# Designing a minibinder against a halobacterial HxlR-type protein

The target is an HxlR-type helix-turn-helix domain-containing protein from Halobacteria, and the binder is a three-helix miniprotein of 73 residues.

Target sequence: MCNCDTPMSVEANSFADEPTGLADAIDLAKTPSREREENLLTGMSAVIGRKWHPVIVRQLLEGGPSGFSELKEQIDGISGKVLSENLKDLEGHQIVERRTVSTRPHRVEYSLTEPGRELEPMITAMREWGREYLHT

Starting binder: SASDILEELVAFMLNMLEVVEKNPDPKKIKLAKKFVKAFKKFLKKYDVKDKELKEDLEDMADEFLELLDELEQ

Predicted complex (target, then binder):
């Protein structure tokens, strides 16, 4: 499979600069079983291996809308740099929203979006799956 | 490089289904059903720019639930 130098005949590709990864996931569904297994294991670890994403999501689910300093204090061991990077990534993926609560003083709060609230049950299932998969 | 959350969820869902198809296990089937149901709710709320792709993913999730229901029997 080669993504480079392939002629682009569909206008949708010129408008969508993000979803090449999604097309790859669909192509994975069509690959031979051995090749698919290797790729699926890589995808599985990519979500579980993002150490701070599930922690931040869970904290926002339990605690509700929170400011940056509040989150940093509540999430043991996270640096401000790492927290900032993870929040930006989660915001870019529509999982977290950032709102100016407005007026004086100027405050920003982070909260889960509607899809963000659905992500936690999937993360939980992934963790349980890891335990069950290893013992099959 | 950052991966798309949607791609990661789809890849994991496909892994679960391949595993349970080869060796149906009630606990794994139950977990897979929970994941696919949550994925459908996520997909309904998540802004997928390509509407045709979103529809294809919704159809795929429905097919997976049907398969899981059959394996559970």
């Amino acid at each position: 499979m080669c993504n480079c130098d392939t002629p682009m005949s569909v206008e949708a590709n010129s408008f969508a600069d993000e979803p090449t990864g999604l097309a790859d996931a669909i192509d994975l569904a069509k690959t031979p079983s051995r090749e698919r297994e290797e790729n699926l294991l890589t995808g599985m670890s990519a979500v579980i291996g993002r150490k701070w994403h599930p922690v931040i999501v869970r904290q926002l689910l339990e605690g509700g809308p929170s400011g940056f300093s509040e989150l940093k204090e509540q999430i043991d061991g996270i640096s401000g740099k790492v927290l900032s990077e993870n929040l930006k990534d989660l915001e870019g993926h529509q999982i977290v929203e950032r709102r100016t609560v407005s007026t004086r003083p100027h405050r920003v709060e982070y909260s889960l979006t509607e899809p963000g609230r659905e992500l936690e049950p999937m993360i939980t299932a992934m963790r349980e799956w890891g335990r069950e998969y290893l013992h099959t | 490089s950052a991966s798309d959350i949607l791609e990661e969820l789809v890849a994991f869902m496909l892994n679960m289904l391949e595993v349970v198809e080869k060796n149906p296990d009630p606990k794994k089937i139950k977990l897979a059903k929970k994941f696919v149901k949550a994925f459908k709710k996520f997909l309904k709320k998540y802004d997928v720019k390509d509407k045709e792709l979103k529809e294809d993913l919704e159809d795929m999730a429905d097919e997976f639930l049907e398969l899981l229901d059959e394996l559970e029997q």

The site is largely helical. One stretch of the target presents M122, M126 and W129 among the acidic E118, E128 and E132. Loop residues V47, I48, Q94 and I95 lie at one end of the site, and L22, A25, A29 and L40 line its flank.

Every structure and binding effect described here is computed, and none has been measured. Each round mutates the best design so far and is judged against it.

## Helices 1 and 3

Round 1 makes V10→L in binder helix 1, and the predicted effect is positive. Valine rests against target A25, whereas the longer leucine only grazes target L22 and I26. Elsewhere, binder I5 gains contacts with target I95 and L119, while binder K28 loses target E132. Since the leucine itself touches so little, the benefit may come from how the helix settles. L10 is carried forward.

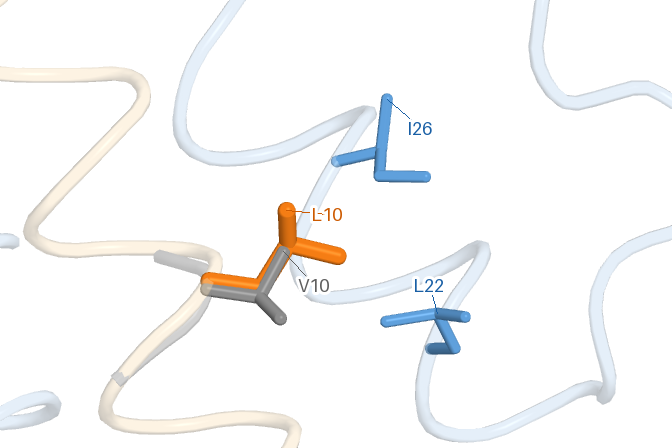
V10→L near target L22 and I26, with the old side chain in gray, the new one in orange and target residues in blue. These views use one predicted model apiece and draw its polar contacts as dashes; a bond that most other predictions lack is treated as absent in the text.

Round 2 tries E63→N in helix 3, and the design ranks lower. Neither the glutamate nor the neutral asparagine holds a steady contact with the target. Binder E18 gains a salt bridge to target R36, and binder L9 loses target I48. The local contacts do not explain the result, and E63 stays.

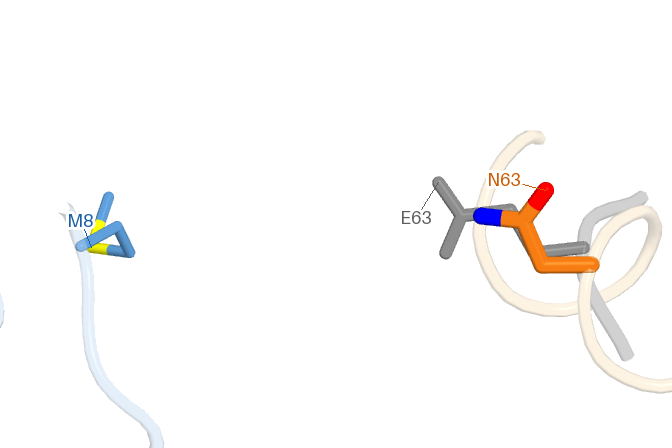
E63→N, shown with target M8.

## Helix 2 and the following loop

Round 3 combines K28→Q and K41→Y in helix 2 with E70→V in helix 3. The modelled interaction gets weaker. K28 lies along target W129 and Y133, and glutamine keeps only W129. Tyrosine meets target E118 as the lysine does, but offers that acid no positive charge. Position 70 has no lasting target contact in either form. The binder also moves, and its L9 parts from target I48. No single mutation can be blamed, and none is kept.

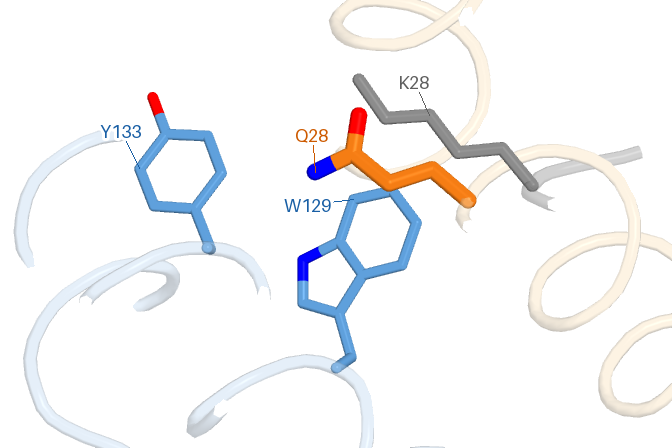
K28→Q beside target W129 and Y133.

With D47→N, in the loop after helix 2, round 4 gives what is expected to be a weaker binder. D47 hydrogen-bonds through its backbone to target Q94, which the asparagine variant only brushes. The binder shifts, and its L9 again loses target I48. Asparagine has the same backbone, so the aspartate side chain may help hold the loop in position. D47 remains.

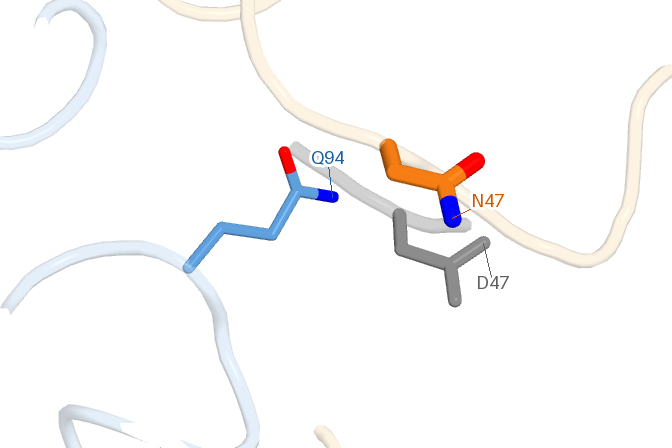
D47→N next to target Q94.

## The hydrophobic face

In round 5, F39→L in helix 2 comes with M60→Y in helix 3, and the modelled interface deteriorates sharply. Leucine still reaches target M122, as the phenylalanine does. Tyrosine meets target I26 and A29, where methionine has no steady contact. The binder repositions, with its E8 gaining target R50 and H53 and its A38 gaining target P121. However, binder I5 and L9 both lose target L119, and L9 also loses I48. The new contacts apparently fail to repay this lost hydrophobic packing, and both mutations are dropped.

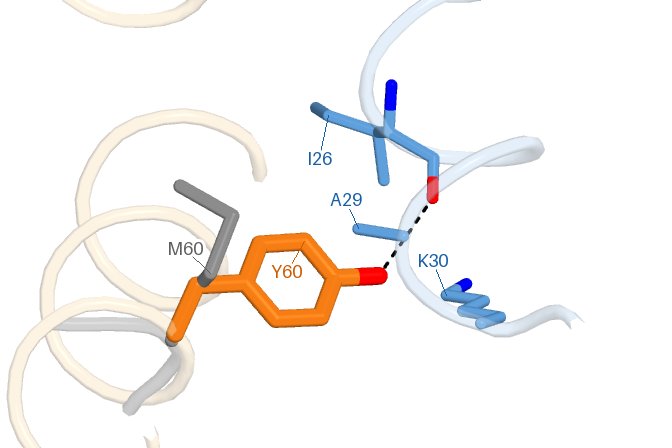
M60→Y with target I26, A29 and K30.

Round 6 introduces F12→I in helix 1, F35→K in helix 2 and Y46→M in the loop. The design ranks far lower, and the variant cannot be placed reliably on the target. In the best design so far, F12 covers target M44, M126 and W129, and F35 covers target M122, A125 and M126. Y46 hydrogen-bonds to the backbone of target H93 and leans on Q94 and P115. Removing these rings while putting a charge against a greasy patch plausibly undermines the interface, though the shares cannot be separated. The aromatics stay.

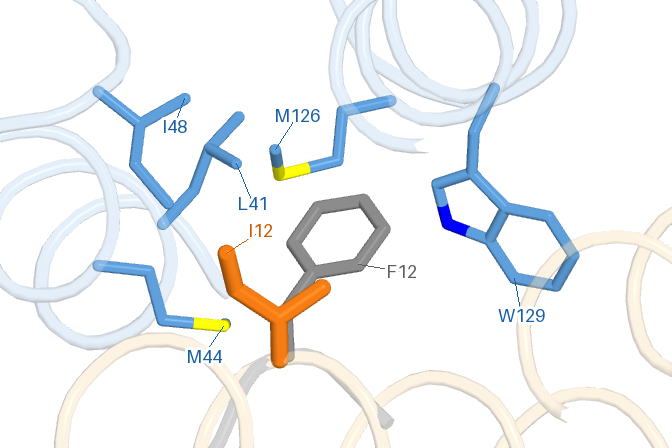
F12→I laid onto the earlier design's pose, among target L41, M44, I48, M126 and W129.

Round 7 changes one residue in each helix, with M16→E, F39→L and L57→F. The predicted effect is strongly negative, and no dependable binding arrangement emerges. The original residues all make nonpolar contacts: M16 with target W129, F39 with target M122 and L57 with target L22. Glutamate could be costly to bury against tryptophan, and the size changes could disturb the fit, but these are inferences. The set is discarded.

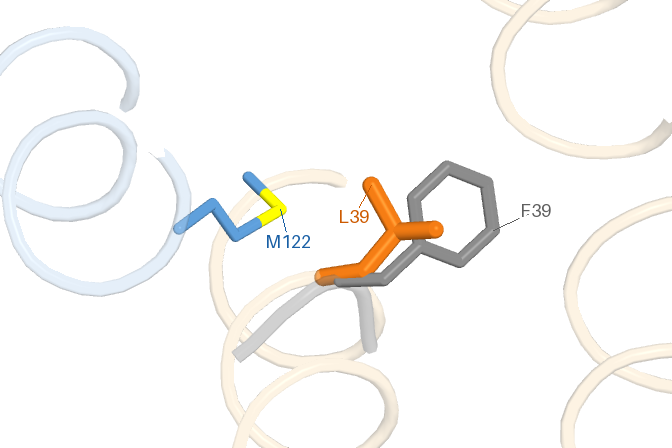
F39→L laid onto the earlier design's pose, beside target M122.

Round 8 brings I5→L and V20→L in helix 1 together with L31→I in helix 2. The modelled interface improves. Residue 5 keeps target I48 and I95 and trades L119 for V47. L20 settles against target W129, which the shorter valine hardly reaches. I31 retains target A125, E128 and W129 and adds E132.

As the binder adjusts, its K27 and K28 meet target E132 and its K34 forms a salt bridge with target E128. Binder L9, L14 and A38 lose target L119, A29 and M122, respectively. Reshaping these side chains while keeping them hydrophobic seems to suit the surface, although the credit belongs to the set. All three are carried forward.

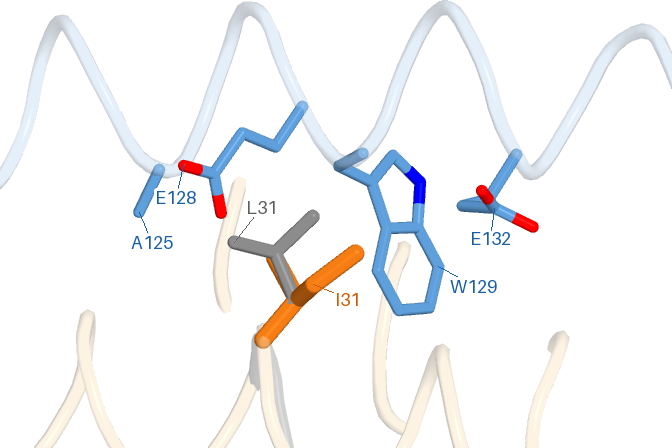
L31→I against target A125, E128, W129 and E132.

## The edges of the interface

Round 9 pairs L10→F in helix 1 with K28→E in helix 2, and the result is expected to bind more weakly. L10 by now sits against target A29, while the bulkier phenylalanine only skims A25 and A29. Residue 28 keeps target W129, but now puts a negative charge near target E132, where repulsion is plausible. The binder shifts, with its L5 and L9 losing target I48 and its E8 losing a hydrogen bond to the backbone of target V47. Neither mutation is adopted.

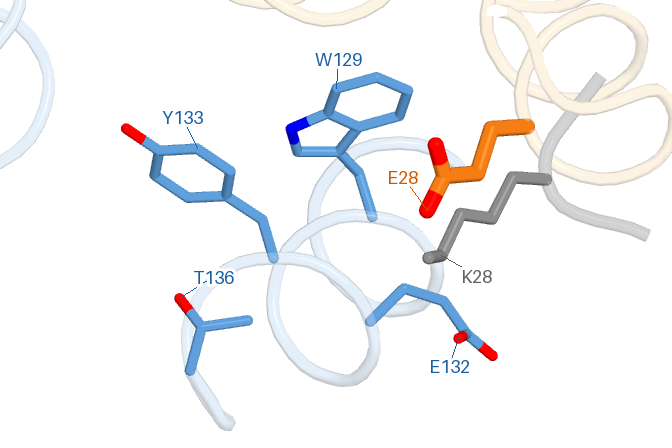
K28→E near target W129, E132, Y133 and T136.

For round 10, E18→T and E21→F in helix 1 leave the ranking about the same. Neither glutamate has a steady target contact in the best design so far. Threonine lightly touches target A29, and phenylalanine finds no consistent partner. Binder F12 and L14 gain target L40 and A29, respectively, without a clear benefit. A large hydrophobic residue presumably adds little when it has nothing to cover, and both glutamates stay.

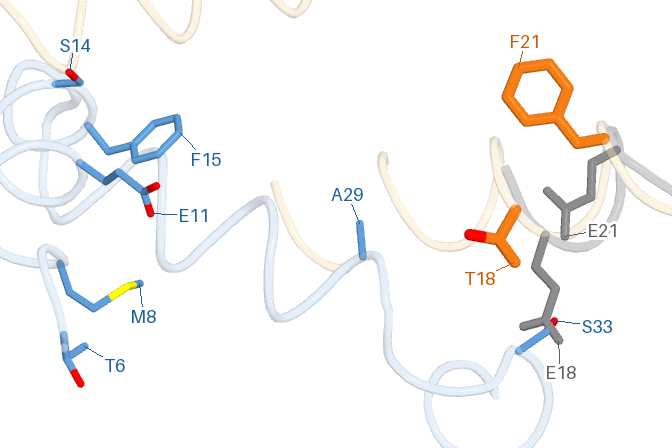
E18→T and E21→F, shown with target residues including F15, A29 and S33.

Round 11 tests the loop mutation Y46→M alone, and the modelled interaction gets weaker. Tyrosine hydrogen-bonds to the backbone of target H93 and contacts Q94 and P115. Methionine, with neither ring nor hydroxyl, makes only a glancing contact with H93. The binder moves and gains some contacts, including a salt bridge from its K41 to target E118. But its S1 loses a hydrogen bond to target H93, and its L5 leaves target V47 and I48. The tyrosine appears to hold this end in place, and it is retained.

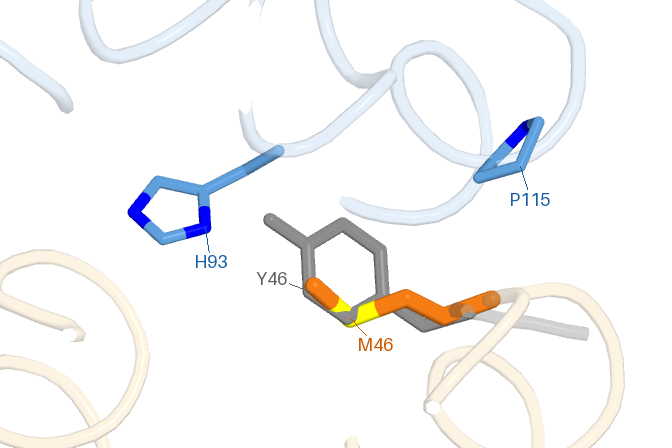
Y46→M near target H93 and P115.

## Around target W129 and E118

Round 12 makes I31→K in helix 2 and M60→V in helix 3, and the design ranks much lower. I31 nestles among target A125, E128, W129 and E132. Lysine holds no steady contact there, despite the nearby acids. Residue 60 has no steady target contact before or after. The binder shifts, separating its L5 from target V47 and I48 and its E8 from the backbone of target A46. Lost packing at 31 is a likely cause, but the valine could also disturb the binder's fold. Both are rejected.

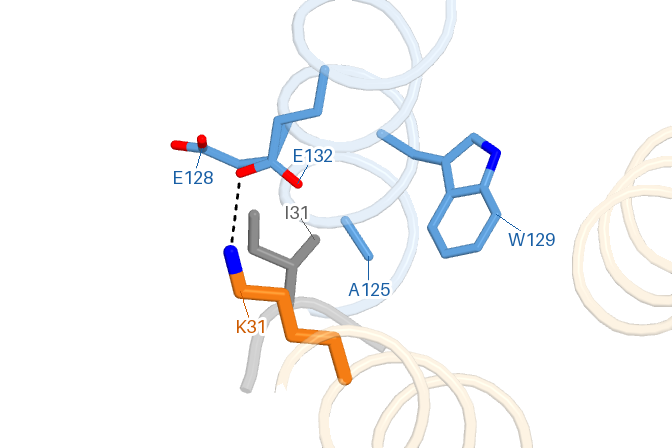
I31→K with target A125, E128, W129 and E132.

In round 13, K41→R in helix 2 has an essentially neutral predicted effect. Lysine already touches target E118, and arginine keeps that contact and adds a salt bridge. An exposed ion pair competes with water, which may explain why it brings no clear gain. The best design so far is unchanged.

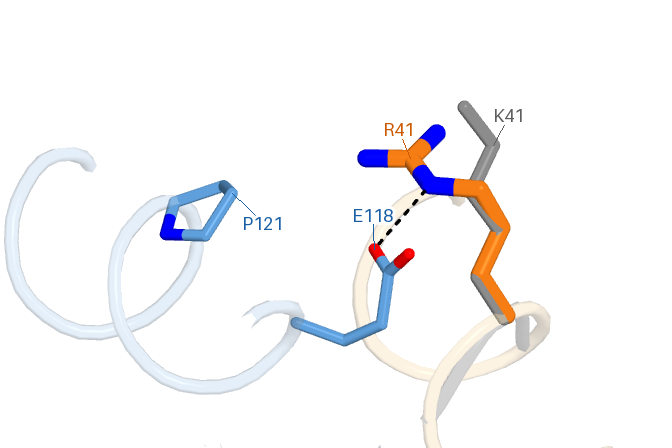
K41→R beside target E118 and P121.

Round 14 joins N15→Q in helix 1 to K41→R, and the modelled interaction gets stronger. Asparagine only brushes target W129, while glutamine, one methylene longer, lies against target L40. Arginine again forms its salt bridge with target E118. Because K41→R alone changes little, the gain points to Q15, either by itself or in partnership with R41. Both are carried forward.

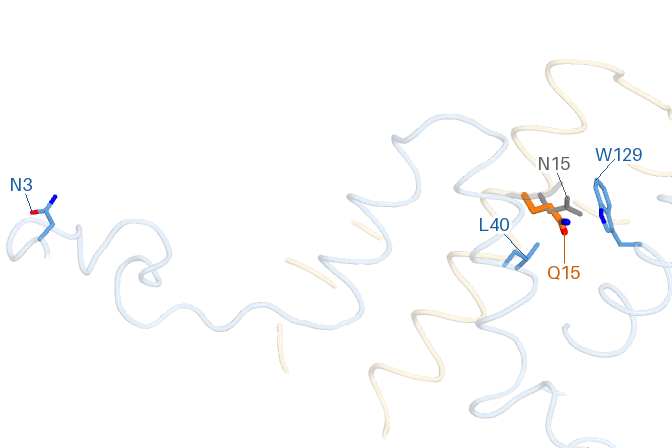
N15→Q with target N3, L40 and W129.

## The aromatic contacts

Round 15 combines F12→I in helix 1, K28→L in helix 2 and Y46→M in the loop. The predicted effect is negative. F12 rests on target M126 and W129, whereas isoleucine only skims L40 and M126. Leucine at 28 keeps target W129 and E132 and trades T136 for Y133, but gives up the positive charge. M46 keeps target Q94 and P115 without the hydrogen bond to H93. Binder E8 and L9 also lose their hold on target I48. Any of these changes could contribute, and none is kept.

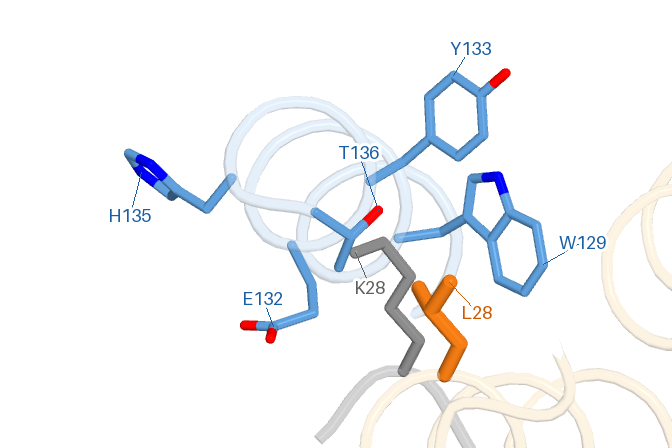
K28→L among target W129, E132, Y133, H135 and T136.

Round 16 applies Y46→M alone to the design carrying Q15 and R41, and the modelled interface deteriorates greatly. Methionine retains target Q94 but loses both P115 and the hydrogen bond to H93. The binder moves, and its L5, F12 and L14 pick up target H93, M44 and A25, respectively. Meanwhile L5 loses target I48, and binder E8 loses its hydrogen bonds to the backbone of target A46 and V47. As in round 11, removing the tyrosine seems to unsettle helix 1 as well, so Y46 stays.

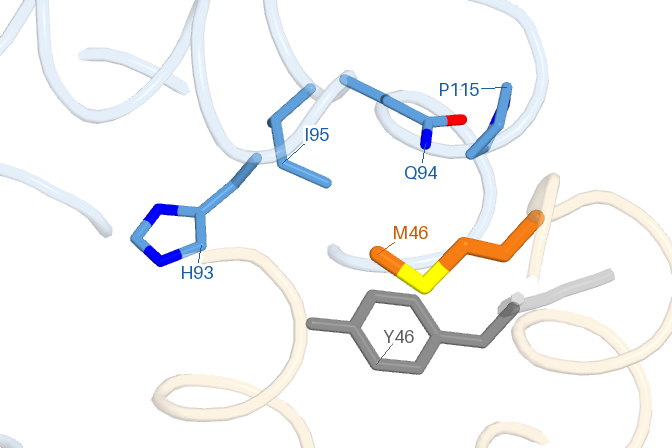
Y46→M with target H93, Q94, I95 and P115.

## What the target wants

The best design overall comes from round 14 and carries I5→L, V10→L, N15→Q, V20→L, L31→I and K41→R. It ranks far higher than the starting binder, and its interface is predicted with confidence.

Final binder: SASDLLEELLAFMLQMLEVLEKNPDPKKIKIAKKFVKAFKRFLKKYDVKDKELKEDLEDMADEFLELLDELEQ

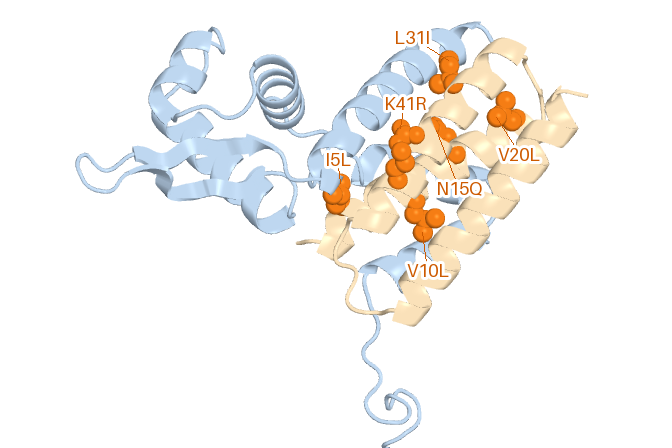
The final complex, with the target in pale blue, the binder in pale orange and side chains that differ from the start as orange spheres.

The predictions favor a hydrophobic face over target M122, A125, M126 and W129. The binder supplies it with aromatic F12, F35 and F39 and with nonpolar M16, L20 and I31, although these positions are only ever changed in combinations. Leucine is preferred to valine at binder position 10.

At the target's loops, the predictions favor binder L5 and L9 against target I48, with binder E8 hydrogen-bonding to the backbone of target A46 to I48. Many lower-ranking variants lose some of these contacts. The clearest single-residue preferences here are binder Y46, whose ring and hydrogen bond fit target H93 to P115, and its neighbor D47 beside target Q94.

Around the rim, the favored design places binder Q15 against target L40 and basic residues at 28, 34 and 41 near target E132, E128 and E118, though the salt bridge at 41 does little alone. The predictions argue against charges within the hydrophobic face, an acid facing target E132, and smaller replacements for the interface aromatics.